Fitting a minibinder to a helix and sheet surface of FliK

Where a helix lies against a beta sheet, a binder faces a mixed chemical problem: it must cover nonpolar side chains while accommodating the hydroxyls and charges around them. The site considered here, on the flagellar hook-length control protein FliK from Pandoraea, is such a surface. All structures and binding effects described below come from computation, not from measurement.

The target sequence, which may be one domain of the protein: MPTLSQRASLEPPDAGAVPADAFPAARQRHRIPPRARLDATLDITLSRAAVSTLAITLAMSLPTPWRVETIRPIRHDTAAVVSIALPRIEASRAMHAVMQSLPQAEFGALRLRPAA

The starting design, a helical minibinder of 68 residues: SYEREKRRLVKEGKALLKKAKKKAPGNPSMEAMVKSMEKHVAEVEGMSSAEKAVLALKFILLELKVFS

Predicted structure:
């Protein structure tokens, strides 16, 4: 099963695909709003000494949910690549907050994840 | 509850920091990282949102485990 659609359906359709559902609400008894899916991965490369600052920055700046997936030391343990799972729609907010707090951090390409 | 989970993670973080402090002497880079993480665990302990604190702590704990 490739990404069957070559490209167009990888435009994040869930980013606003059905923002308001006028009808199906009655069949889905949501006691909690549908959680935003963690449908993107953002890689952040930074000095390893700054990783805990990154943790605070994201916790203060992003609504839940999000999570750290991996921290990969590089350059003889002087830097790290941190992979964050988050909703695609929050990626710009995350990058902005990180640039304000950690201006030397570098971002990899935002990678979209398949739906659950 | 998030508040109970926050307290548990803070306790775990402090235990991991204690171990990291034993490994850090003689390595200024490691000493600086441990000091920074210790400061941030304390800051997270003071966060008003336990849910946000838990997310930050899980992140910091993962780094502490990679550190060792």

The binder's second helix runs along the target helix that carries Arg48, Ser52 and Ile56. Its third helix lies between that target helix and the strand carrying Val68 and Ile71. Each trial makes an edit to the reference, meaning the best design so far, and is compared with it.

Trial 1 is Phe59Glu, in the binder's third helix. The phenylalanine sits between the target's helix and sheet, against Val51, Leu54, Ala55, Trp66, Val68, Ile71, Val82 and Ile84. The variant is predicted to bind far more weakly. No reliable bound arrangement emerges, so its contacts are unknown, but burying a carboxylate in this greasy pocket would probably strip it of water with nothing in return.

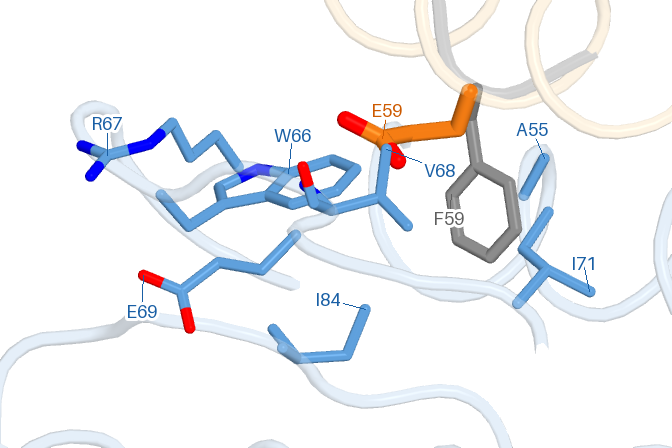
Phe59Glu is laid onto the earlier design's pose near target Ala55, Trp66 and Val68, with the old side chain gray, the new one orange and target residues blue. Dashes in these pictures mark polar contacts in a single prediction; the discussion ignores those that don't recur across predictions.

Trial 2, Leu62Asp, moves one turn along the same helix, where leucine rests on Val68, Thr70 and Ile71 of the target strand. Predicted binding is much weaker. The aspartate only grazes Ile71, and its short, charged side chain is likely a poor cover for this largely nonpolar patch.

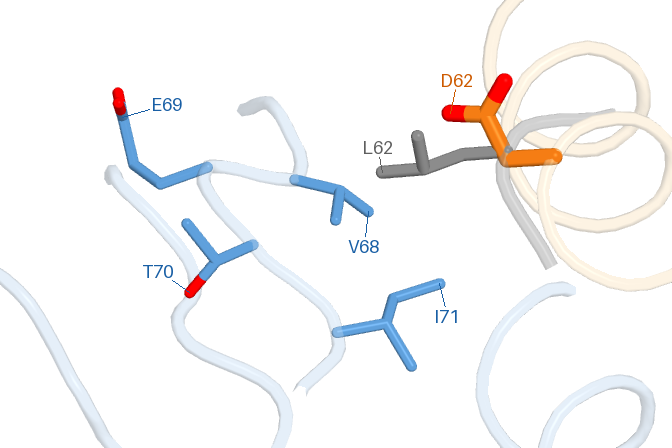
Leu62Asp is shown beside target Val68, Thr70 and Ile71.

Trial 3, Phe59Met, again replaces the ring lodged between the target's helix and sheet. This variant is predicted to bind more tightly and becomes the reference. Methionine keeps target Val51, Leu54, Ala55, Trp66, Val68 and Val82 but gives up Ile71 and Ile84. Elsewhere, binder Ala56 meets target Ala55 and binder Phe67 reaches target Arg48 and Pro73, while some contacts lapse, including a hydrogen bond from binder Lys52 to the target Ala59 backbone. A flexible nonpolar chain may satisfy the pocket while letting the rest of the helix settle better.

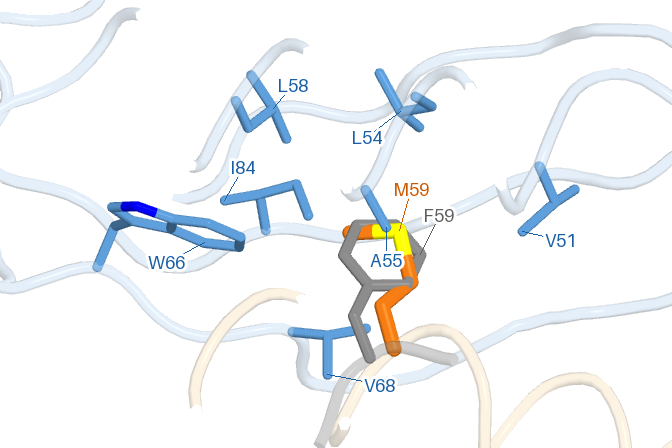
Phe59Met is shown among target Val51, Leu54, Ala55, Trp66 and Val68.

Trial 4 makes the edit Glu43Ile in the binder's second helix, where glutamate leans on target Ile56. Predicted binding is about the same, so the reference stands. Isoleucine also touches Ile56, while binder Met47 loses target Met60. The extra nonpolar character apparently finds nothing new to cover.

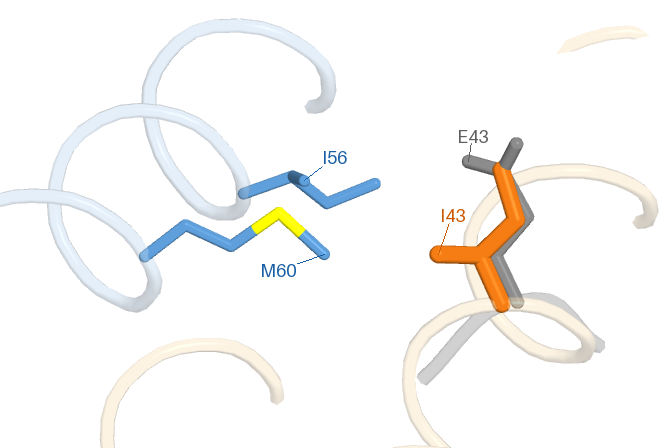
Glu43Ile is shown with target Ile56 and Met60.

Trial 5, Glu51Arg, reverses a charge near the start of the third helix, where glutamate touches and hydrogen bonds to Thr64 in a target loop. The variant is predicted to bind about as tightly as the reference. Arginine finds no lasting partner, and farther away binder Glu63 gains a salt bridge to target Arg48 as binder Phe67 loses contacts. The bond to Thr64 may be worth little, as is common when water can substitute.

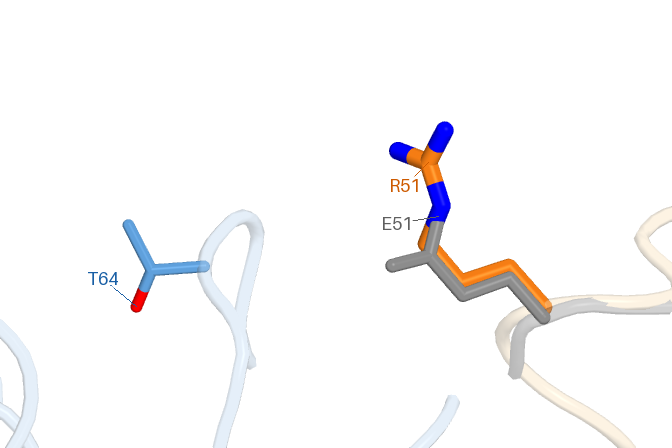
Glu51Arg is shown next to target Thr64.

Trial 6 is His40Ser, in the second helix. The histidine hydrogen bonds to target Ser52 and lies against Ser52, Thr53 and Ile56. There is no appreciable change in predicted binding. Serine gives up Thr53 and Ile56 but still touches and bonds to Ser52, which suggests that the polar link matters more than the ring's bulk.

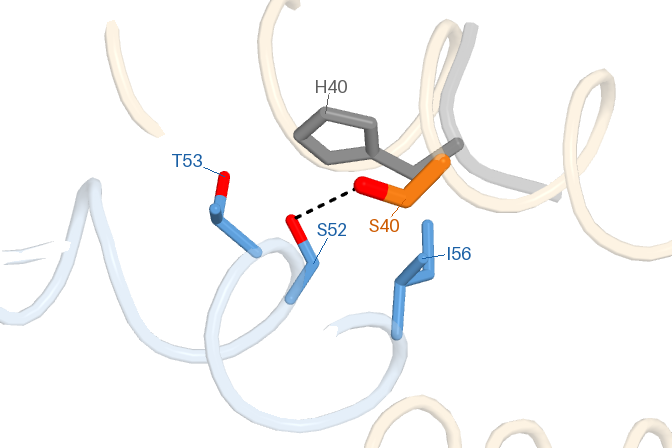
His40Ser is shown facing target Ser52, Thr53 and Ile56.

Trial 7, Leu55Phe, enlarges a third-helix residue that rests on target Thr64 and Trp66. Predicted affinity stays level. The ring retains both neighbors and adds target Pro65, but binder Phe67 comes away from target Arg48, Pro73 and Asp77. Gains at one end of the helix may offset losses at the other.

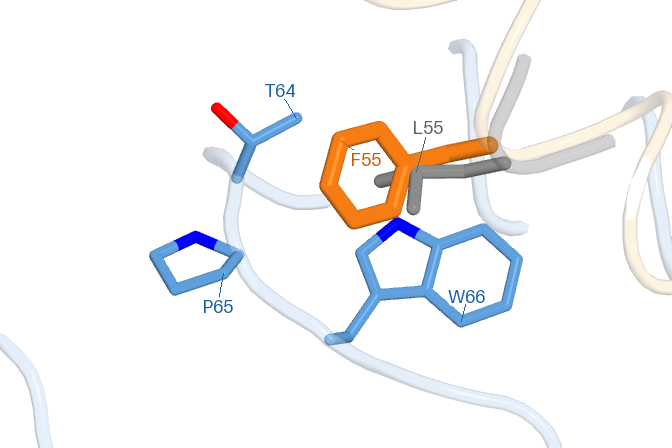
Leu55Phe is shown against target Thr64, Pro65 and Trp66.

Trial 8, Leu62Phe, makes the same substitution at the leucine covering target Val68, Thr70 and Ile71. The variant is predicted to bind far more weakly. Phenylalanine holds only Ile71, and binder Val66 and Phe67 both lose target Pro73. Taken with the aspartate result, this implies that position 62 needs the right shape as well as a nonpolar surface, and that a rigid ring cannot lie along the strand as leucine does.

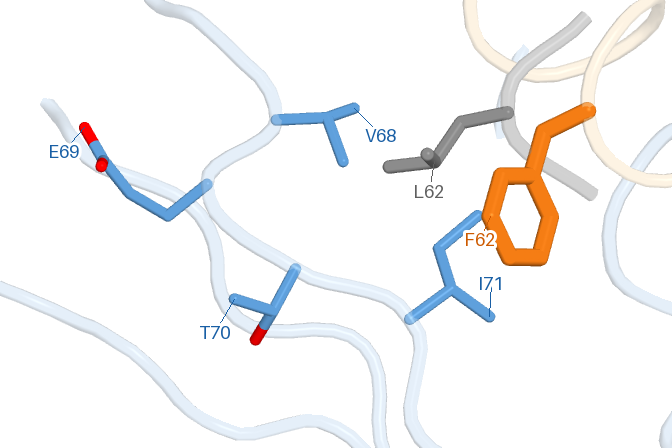
Leu62Phe is shown beside target Val68, Thr70 and Ile71.

Trial 9 is Val66Phe, near the binder's C terminus, where valine touches target Pro73. Binding is predicted to be essentially unchanged. The ring contacts target Ile71 instead, and binder Phe67 loses target Pro73 and Asp77. This end of the helix seems to have room for a larger residue, which merely exchanges contacts.

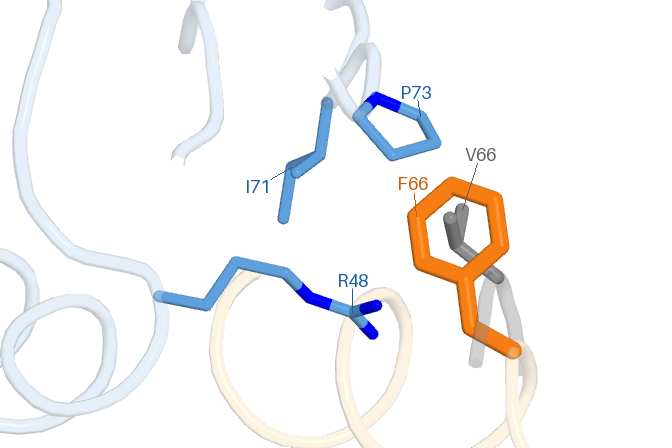
Val66Phe is shown with target Arg48, Ile71 and Pro73.

Trial 10, Lys52Trp, replaces a third-helix lysine that lies against target Ala59. The prediction is for much weaker binding. The variant cannot be placed on the target with confidence, so contacts offer no explanation. One possibility is that the broad indole does not fit where a slender, flexible lysine does.

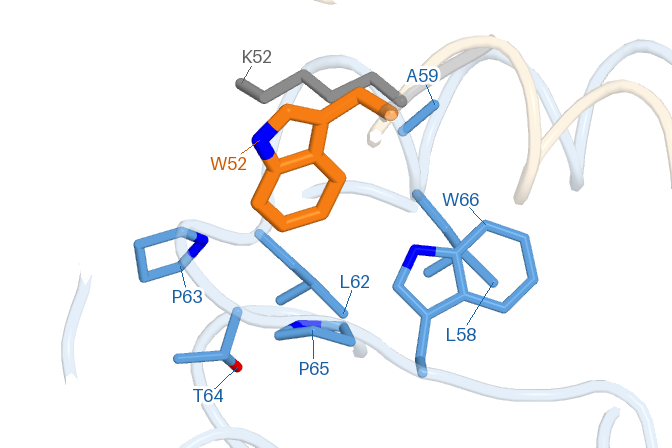
Lys52Trp is shown near target Ala59, Leu62, Thr64 and Trp66.

Trial 11, Phe67Gln, removes a binder ring that touches target Arg48, Pro73 and Asp77. The variant and the reference are predicted to bind about equally well. Glutamine just brushes Arg48, which gains a salt bridge to binder Glu63. The ring's contacts probably contribute little, consistent with their disappearance in several earlier variants at no clear cost.

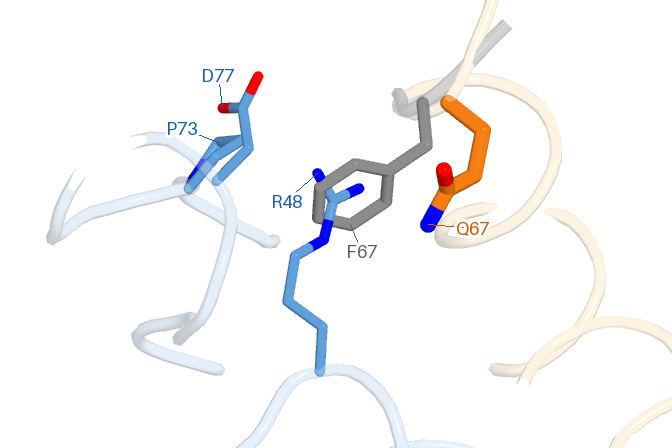
Phe67Gln is shown among target Arg48, Pro73 and Asp77.

Trial 12, Glu51Gly, deletes the binder side chain that hydrogen bonds to target Thr64. Predicted binding again holds steady. Glycine makes no persistent target contact, supporting the inference that this bond is dispensable. The reference still carries only Phe59Met.

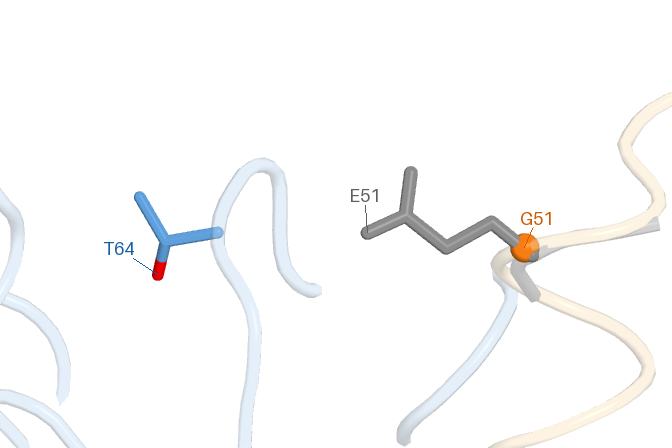
Glu51Gly is shown next to target Thr64.

Trial 13 is Glu63Gly, in the third helix. This glutamate touches target Val51 in the reference, and pairs with target Arg48 in the starting design and several variants. The edited design is predicted to bind more tightly and becomes the reference. Glycine makes only glancing contact with target Ile71, but binder Asn27 and Ser29 now hydrogen bond to Arg48, and binder Met33 regains target Ala49. Glycine usually costs a helix some stability, so the benefit is probably indirect: removing the glutamate may free Arg48 for other partners and allow a closer approach.

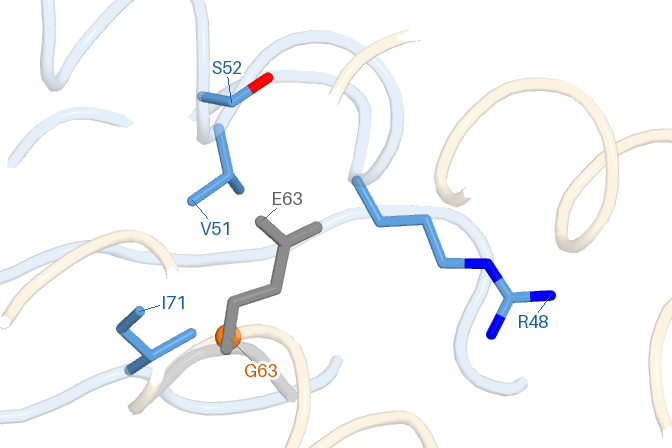
Glu63Gly is shown with target Arg48, Val51, Ser52 and Ile71.

Trial 14, Glu51Leu, puts a nonpolar residue in place of the glutamate bonded to target Thr64. Predicted affinity is comparable to that of the new reference. Leucine only skims target Pro65, which binder Leu55 now also touches. With arginine, glycine and leucine all tolerated, position 51 appears peripheral.

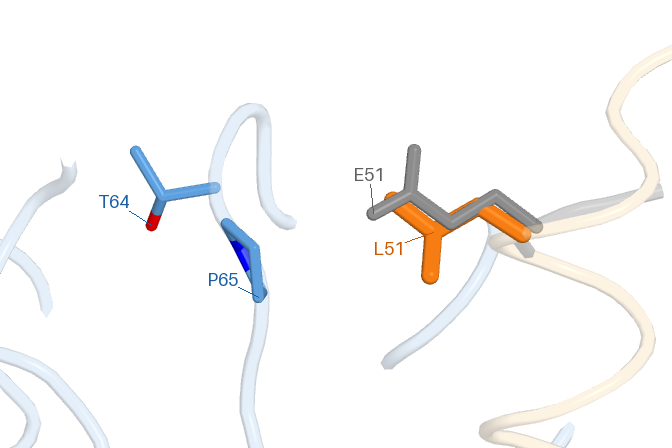
Glu51Leu is shown near target Thr64 and Pro65.

Trial 15, Met33Val, shortens a second-helix residue lying on target Arg48 and Ala49. The edit makes little difference to predicted binding and is not carried forward. Valine reaches both residues, although binder Asn27 loses its bond to Arg48. A smaller nonpolar side chain seems sufficient here.

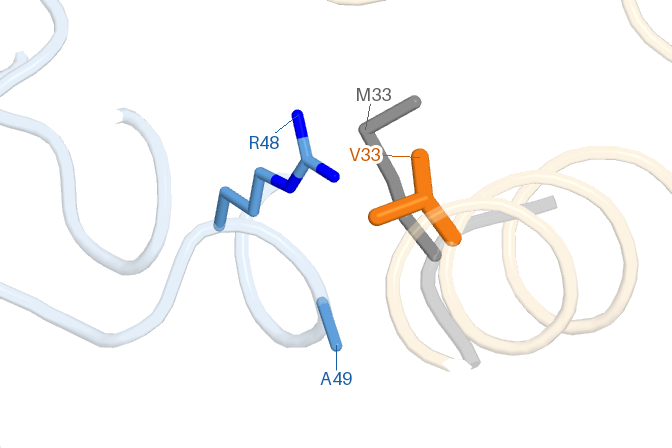
Met33Val is shown against target Arg48 and Ala49.

Trial 16, His40Leu, replaces the histidine that bonds to target Ser52 and also touches Thr53 and Ile56. This variant is predicted to bind far more weakly. Leucine contacts Ser52 and Ile56, but its side chain cannot hydrogen bond. Binder Asn27, Ser29 and Met33 also lose their hold on target Arg48, and new contacts from binder Glu43 and Val44 to Ile56 do not compensate. Since serine keeps the bond and is tolerated, the likely fault is covering the Ser52 hydroxyl while taking away a partner.

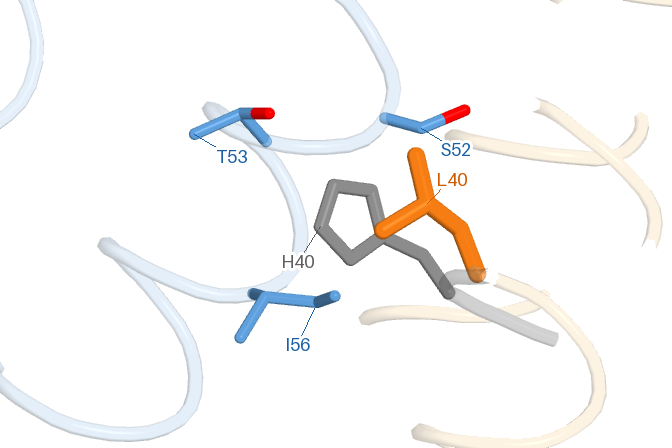
His40Leu is shown facing target Ser52, Thr53 and Ile56.

The best design of the series is Phe59Met/Glu63Gly, from trial 13. It is predicted to bind far more tightly than the starting design, and its interface is modelled with confidence.

Its sequence: SYEREKRRLVKEGKALLKKAKKKAPGNPSMEAMVKSMEKHVAEVEGMSSAEKAVLALKMILLGLKVFS

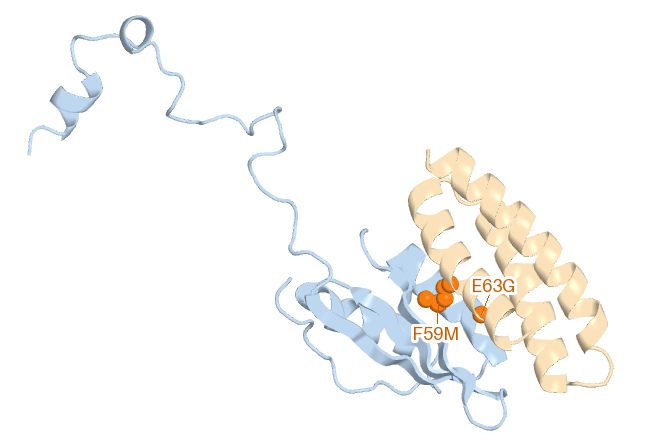
The whole final complex is shown with the target pale blue, the binder pale orange and the side chains that differ from the start as orange spheres.

The predictions favor a binder with a well-fitted nonpolar center. Binder position 59 fills the pocket between the target's helix and sheet, where methionine is preferred to phenylalanine and glutamate is strongly disfavored. Position 62 covers the neighboring strand best with leucine, accepting neither aspartate nor phenylalanine. At position 52, beside target Ala59, the predictions favor keeping lysine and avoiding the bulk of tryptophan.

Around that center, they favor a side chain at binder position 40 that can hydrogen bond to target Ser52, such as histidine or serine, over leucine. They also favor glycine over glutamate at position 63, with target Arg48 engaged by binder Asn27 and Ser29. Binder positions 33, 43, 51, 55, 66 and 67 tolerate the substitutions tried without clear gain, so adding nonpolar bulk at the edges is not by itself expected to tighten binding.